Side-chain swaps in a minibinder directed at a Bacillota PEP-utilizing enzyme

The target is a PEP-utilizing enzyme from Bacillota, or possibly one domain of it: MPLTGQGRRNGRILTRPEDGDQLQPGEILVTSTTNIGWTPLFPKAAAIVTDVGAPLSHAAIVARELGIPVVVGCGDATAKLVTGDRIVVDGGQGTVRILEKIRESEDQTES

The starting design is a minibinder of 78 residues: PPPRRFLRVLIFAEDDYTGELRVHRPLYEVNEGEIERIRKKAERIAKKLSDNFVILFLLRDEGGPYEGDYYILYLKNQ

Co-folded model of the target and the binder:
């Protein structure tokens, strides 16, 4: 059964569930950990990535019920990623891969 | 005739004693007028289970993808 992990999607790094209106449909939610208060954000996400977590953590349980790819326990995803990075989540292999780092500015000095 | 519609209800409830997350996941075939009744029923069920719960409502037409979601979030001290 294919997962929805074909998402070459923008990552969205959030630290609090109260900022969840910033999560655009189809983005990959990246955060340190989740609890029940985060649950309403999950249906919008194409995948979930957490720094901390185990197979029975909140993120893993909710994502499984929704059929969303999830990788928990990455350790440093929130440190390595910024909102707008294009990433691929493989829930089956438990990997997160950066396809493109967003450029910090859109000005003319990037190259 | 209009397509058959299904409402998937996911009740995530934290056990008040252990903190363990429990999931109840009934599925209903619905028409337009039944969604609110089922939403209220699910809320009553969840309140009996826990002071801390989230209910997700995922609606779809038969053969189609889930469209839209609705949620009820009750946390201690709301």
């Amino acid at each position: 059964m294919p997962l929805t992990g074909q998402g070459r999607r923008n990552g969205r790094i959030l630290t609090r569930p109260e900022d969840g209106d910033q999560l655009q449909p189809g983005e990959i939610l990246v955060t340190s950990t989740t609890n029940i208060g985060w649950t309403p954000l999950f249906p919008k996400a194409a995948a979930i990535v957490t720094d901390v977590g185990a197979p029975l953590s909140h993120a893993a349980i909710v994502a499984r019920e929704l059929g969303i790819p999830v990788v928990v326990g990455c350790g440093d995803a929130t440190a390595k990623l910024v909102t707008g990075d294009r990433i691929v989540v493989d829930g089956g292999q438990g990997t997160v891969r950066i396809l493109e780092k967003i450029r910090e500015s859109e000005d003319q000095t990037e190259s | 005739p209009p397509p058959r519609r299904f409402l998937r209800v996911l009740i995530f409830a934290e056990d008040d004693y252990t903190g363990e997350l429990r999931v109840h996941r009934p599925l209903y075939e619905v028409n337009e007028g039944e969604i609110e009744r089922i939403r209220k029923k699910a809320e009553r069920i969840a309140k009996k289970l826990s002071d801390n719960f989230v209910i997700l409502f995922l609606l779809r037409d038969e053969g189609g993808p889930y469209e839209g979601d609705y949620y009820i979030l009750y946390l201690k001290n709301q």

The site is a helical, largely nonpolar surface formed by target Ile36, Gly37, Thr39, Pro40 and Pro43, together with His58, Ile61, Val62, Glu65 and Leu66. The starting binder meets it with four strands: Leu10, Phe12 and Glu14 lie on the first, Leu21, Val23 and Arg25 on the second, Val54 and Leu56 on the third, and Tyr71 on the fourth. All structures, and all judgments of how a swap affects binding, are computed rather than measured. Each step modifies the working design, meaning the best one so far.

1. With p.Phe12Leu + p.Val23Lys + p.Leu75His, the variant is a far poorer predicted binder than the start and is discarded. Originally, binder Phe12 rests against target Thr39, Val62 and Glu65, Val23 meets that same glutamate, and fourth-strand Leu75 grazes target Ile36 and Gly37. The variant cannot be placed reliably on the target. Losing the broad aromatic ring may matter, but the swaps cannot be separated.

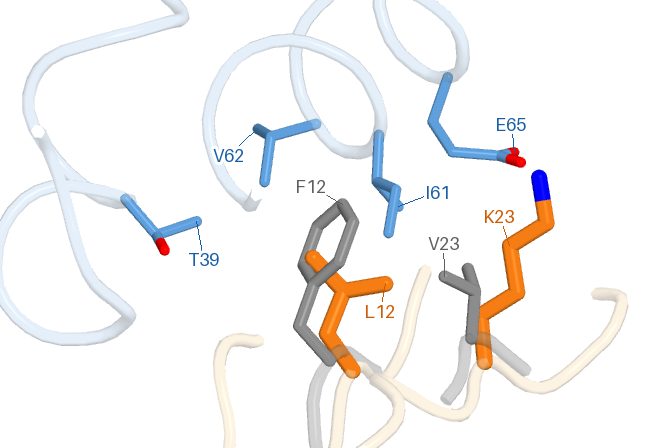
The swaps p.Phe12Leu + p.Val23Lys are overlaid on the earlier pose, with old side chains gray, new ones orange, and target Thr39, Ile61, Val62 and Glu65 blue. Dashes in these pictures mark polar contacts in a single prediction; the text counts only contacts that most of the models share.

2. The pair p.Arg8Lys + p.Arg25Tyr also gives a far poorer predicted binder, so the start is retained. Binder Arg8, on the first strand, has no lasting contact, whereas Arg25 forms a salt bridge with target Glu65. No dependable pose emerges for the variant. Tyrosine cannot supply the positive charge, a plausible though unisolated cause.

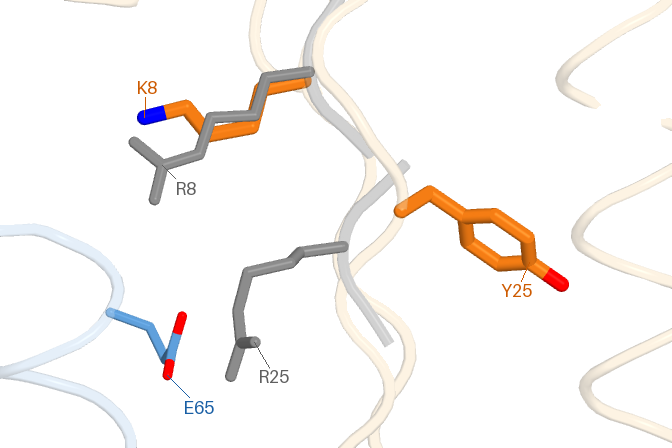
The swaps p.Arg8Lys + p.Arg25Tyr are overlaid on the earlier pose beside target Glu65.

3. Introducing p.Lys40Glu + p.Tyr66Trp yields a better predicted binder, which becomes the working design. One swap reverses a charge on the binder's first helix, and the other enlarges an aromatic residue in a loop. Neither position holds a steady target contact before or after, so contacts do not explain the gain.

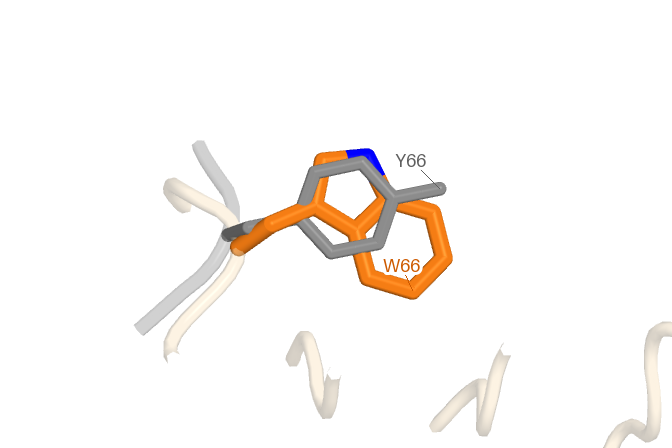
The swap p.Tyr66Trp is shown, with no target residue near enough to draw.

4. The single swap p.Gly68Leu makes a better predicted binder and is carried forward. Glycine at this fourth-strand position makes no sustained contact, while leucine reaches target Pro43. A proline ring offers a nonpolar surface, and covering it with an aliphatic side chain probably accounts for the improvement.

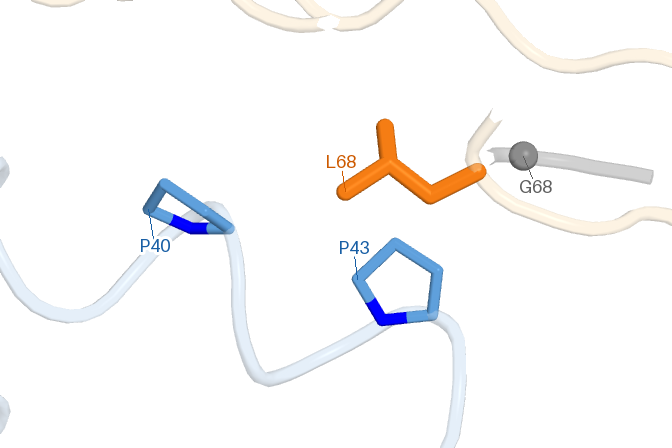
The swap p.Gly68Leu is shown with target Pro40 and Pro43.

5. The variant p.Val23Phe + p.Leu73Arg is a far poorer predicted binder and is dropped. Binder position 23 still lies against target Glu65. On the fourth strand, Leu73 sits on target Gly37, whereas arginine only brushes target Gly37 and Pro40. A long, charged side chain may fit badly against the surface that glycine leaves exposed, although the bulkier phenylalanine could also contribute.

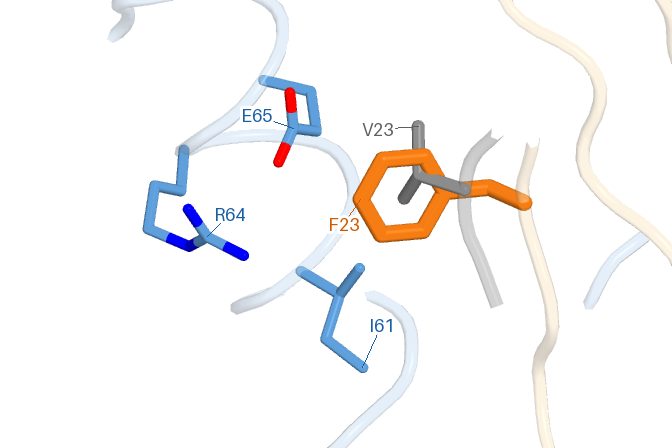
The swap p.Val23Phe is shown with target Ile61, Arg64 and Glu65.

6. Combining p.Lys41Glu + p.Trp66Phe gives a comparable predicted binder, and the working design stays as it is. Neither the helix position nor the loop position engages the target in either form, which is consistent with this tolerance.

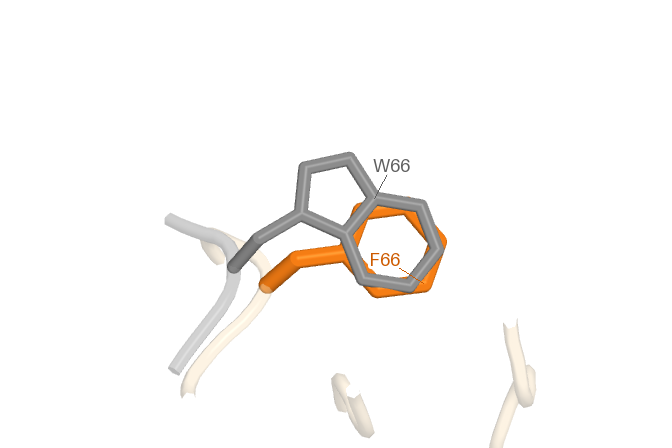
The swap p.Trp66Phe is shown, with no target residue in drawing range.

7. A far poorer predicted binder results from p.Phe12Gln + p.Leu56Asp, and neither swap is kept. Binder Phe12 covers target Thr39, Val62 and Glu65, and binder Leu56 covers target Thr39, Pro43 and Leu66. After the swaps, no trustworthy placement is found. An amide and a carboxylate are costly to remove from water, so they probably suit this greasy patch badly.

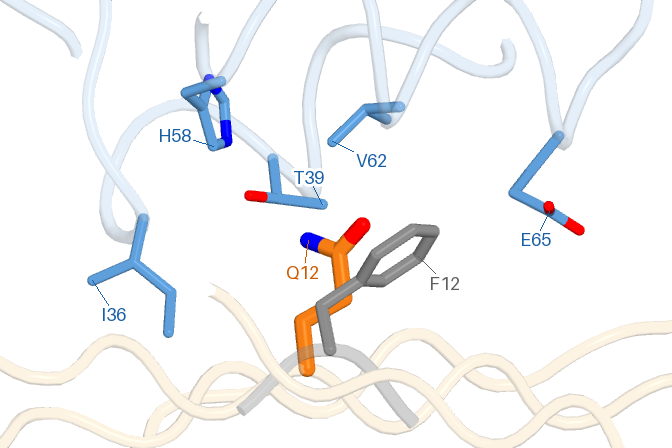
The swap p.Phe12Gln is overlaid on the earlier pose among target Ile36, Thr39, His58, Val62 and Glu65.

8. On its own, p.Arg22Lys produces a far poorer predicted binder and is rejected. Neither residue at this second-strand position steadily touches the target, yet the binder moves. Its Phe53 gains contact with target Ile36, and its Phe57 with target Thr39 and Pro40. Meanwhile its Phe12 leaves target Thr39, and its Glu14 and Val54 leave target Ile36. The rearrangement may underlie the loss, but the contacts do not show why so conservative a swap triggers it.

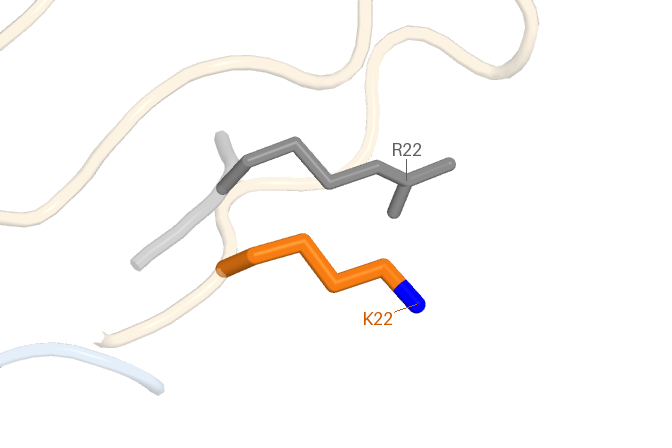
The swap p.Arg22Lys is shown, with no target residue close enough to include.

9. With p.Glu14Phe, the design is a far poorer predicted binder, so glutamate stays. Binder Glu14 lies against target Ile36, which phenylalanine scarcely reaches. The flexible stem of glutamate may fit where a rigid ring does not, even beside a hydrophobic partner.

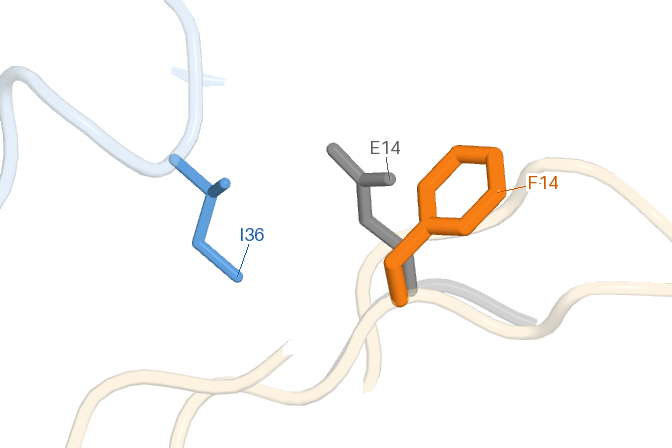
The swap p.Glu14Phe is shown with target Ile36.

10. The combination p.Glu14Asp + p.Leu56Phe + p.Leu75Phe is a far poorer predicted binder and is set aside. Binder Asp14 exchanges packing against target Ile36 for a hydrogen bond to target His58. Binder Phe56 adds target Pro40 to the leucine's partners, and binder Phe75 spreads over target Asn35, Ile36 and Gly37, where leucine only skims Ile36. Elsewhere, binder Leu73 gains target Pro40, while binder Phe12 loses target Thr39. Wider contact thus need not mean a better fit, though no single swap can be blamed.

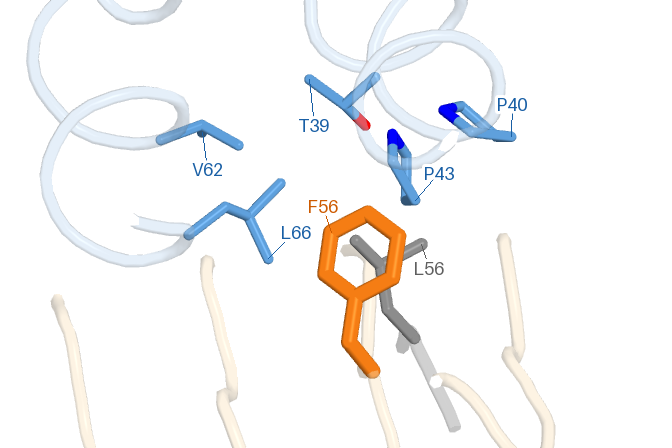
The swap p.Leu56Phe is shown with target Thr39, Pro40, Pro43, Val62 and Leu66.

11. Applying p.Leu68Tyr gives a poorer predicted binder, and leucine is retained. Tyrosine still meets target Pro43, but binder Leu73 comes away from target Gly37. The larger ring may disturb how the fourth strand is seated.

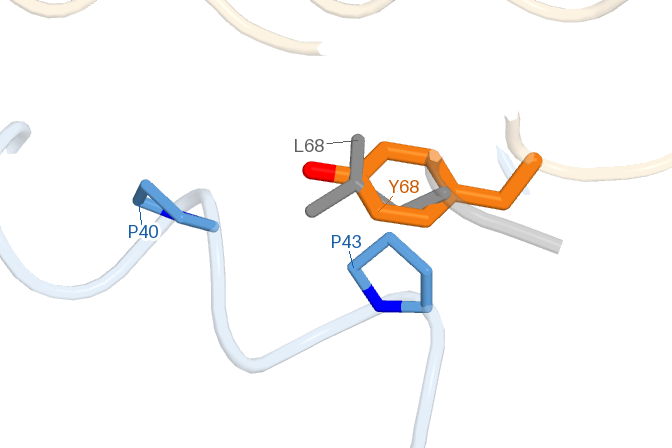
The swap p.Leu68Tyr is shown with target Pro40 and Pro43.

12. The p.Val23His variant is a poorer predicted binder and is not adopted. Valine rests against target Glu65, whereas histidine makes only glancing contact, and binder Arg25 loses its salt bridge to that glutamate. Compact valine may help keep the charged pair aligned.

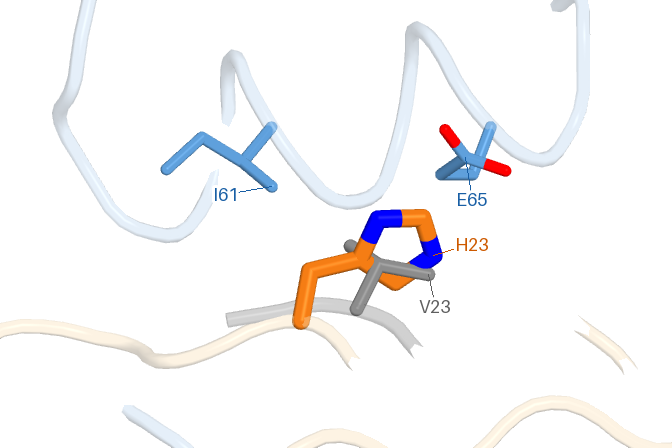
The swap p.Val23His is shown with target Ile61 and Glu65.

13. After p.Leu68Asp, the design is a far poorer predicted binder, and leucine again stays. Aspartate gives up the contact with target Pro43, and binder Leu73 loses target Gly37. The penalty exceeds that for tyrosine, suggesting that nonpolar cover of the proline matters and that a negative charge is unwelcome here.

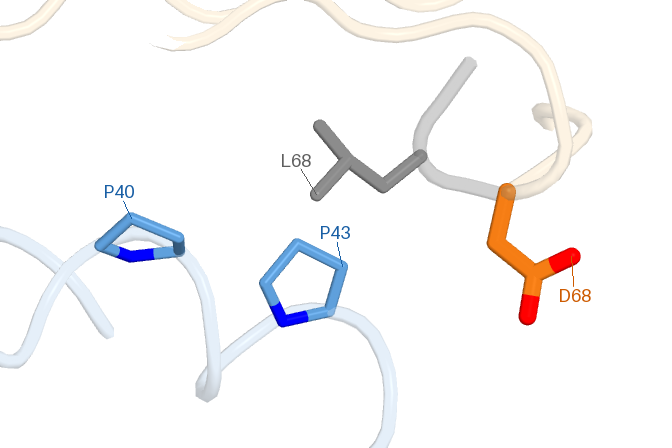
The swap p.Leu68Asp is shown with target Pro40 and Pro43.

14. The swap p.Phe53Leu leads to a poorer predicted binder and is discarded. Both residues at this third-strand position touch target Ile36 only lightly, so the contacts leave the decline unexplained.

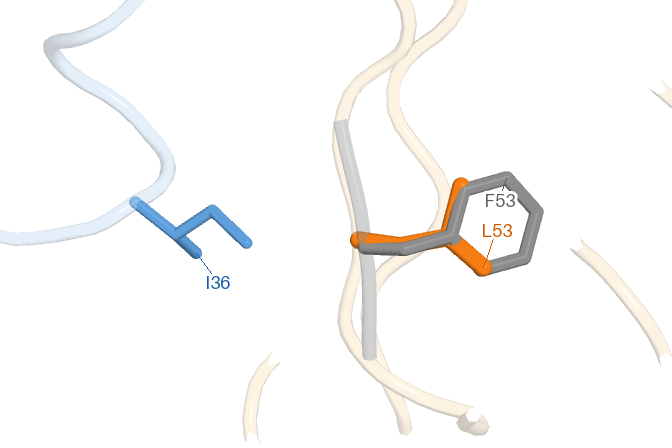
The swap p.Phe53Leu is shown with target Ile36.

15. Together, p.Glu14Asp + p.Phe53Met + p.Leu73Val make a far poorer predicted binder, leaving the working design unchanged. Beforehand, binder Glu14 leans on target Ile36, binder Phe53 grazes it, and binder Leu73 covers target Gly37. The variant has no reliable pose. Shorter side chains at 14 and 73 might fail to reach their partners, but the individual effects are unresolved.

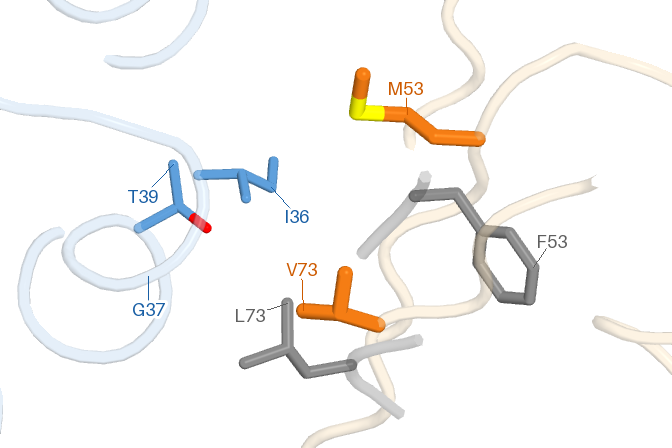
The swaps p.Phe53Met + p.Leu73Val are overlaid on the earlier pose with target Ile36, Gly37 and Thr39.

16. With p.Pro26Tyr + p.Arg39Lys + p.Glu67Arg, the variant is a better predicted binder and becomes the working design. The positions lie on the binder's second strand, first helix and fourth strand, respectively. None has a persistent target contact before or after, so any benefit is presumably indirect. Replacing proline can regularize a strand, but that swap is not tested alone.

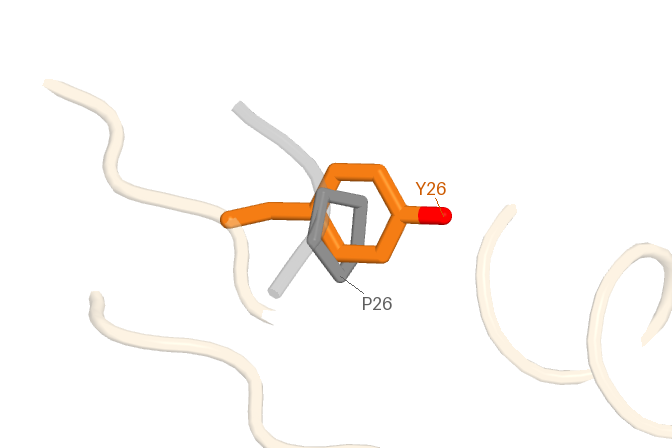
The swap p.Pro26Tyr is shown, with no target residue near enough to appear.

The best design overall comes from step 16 and is a far better predicted binder than the start. It carries p.Pro26Tyr + p.Arg39Lys + p.Lys40Glu + p.Tyr66Trp + p.Glu67Arg + p.Gly68Leu, and its interface is modelled with confidence.

Its sequence is: PPPRRFLRVLIFAEDDYTGELRVHRYLYEVNEGEIERIKEKAERIAKKLSDNFVILFLLRDEGGPWRLDYYILYLKNQ

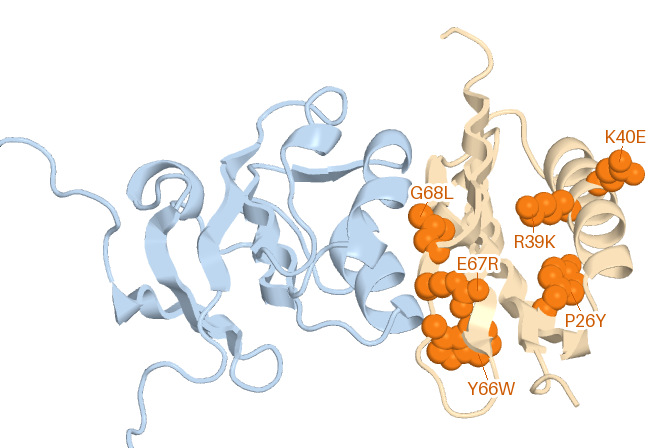
The whole final complex is shown with the target pale blue, the binder pale orange, and side chains that differ from the start as orange spheres.

For this target, the predictions favor a closely fitted, mostly nonpolar sheet face. At its centre, the binder's aromatic Phe12 covers target Thr39, Val62 and Glu65, while its aliphatic Val54 and Leu56 span target Ile36, Thr39, Pro40 and Leu66. Around them, binder Leu21 meets target His58 and Ile61, Tyr71 meets target Pro40, Leu73 meets target Gly37, and flexible Glu14 meets target Ile36. The clearest preference is at binder position 68, facing target Pro43, where leucine outperforms glycine, tyrosine and aspartate. Target Glu65 supplies the polar anchor, with a salt bridge from binder Arg25, compact Val23 alongside and, in the final model, a hydrogen bond from binder Arg8 to its backbone.

The predictions disfavor phenylalanine at binder position 14 and histidine at 23. They also disfavor combinations that make 12 and 56 polar, enlarge 56 and 75, or replace Arg25 or Leu73, though these effects are not isolated. Finally, they favor keeping binder Arg22 and Phe53, along with the retained swaps that make no steady target contact: a residue can influence predicted binding while touching the target little or not at all.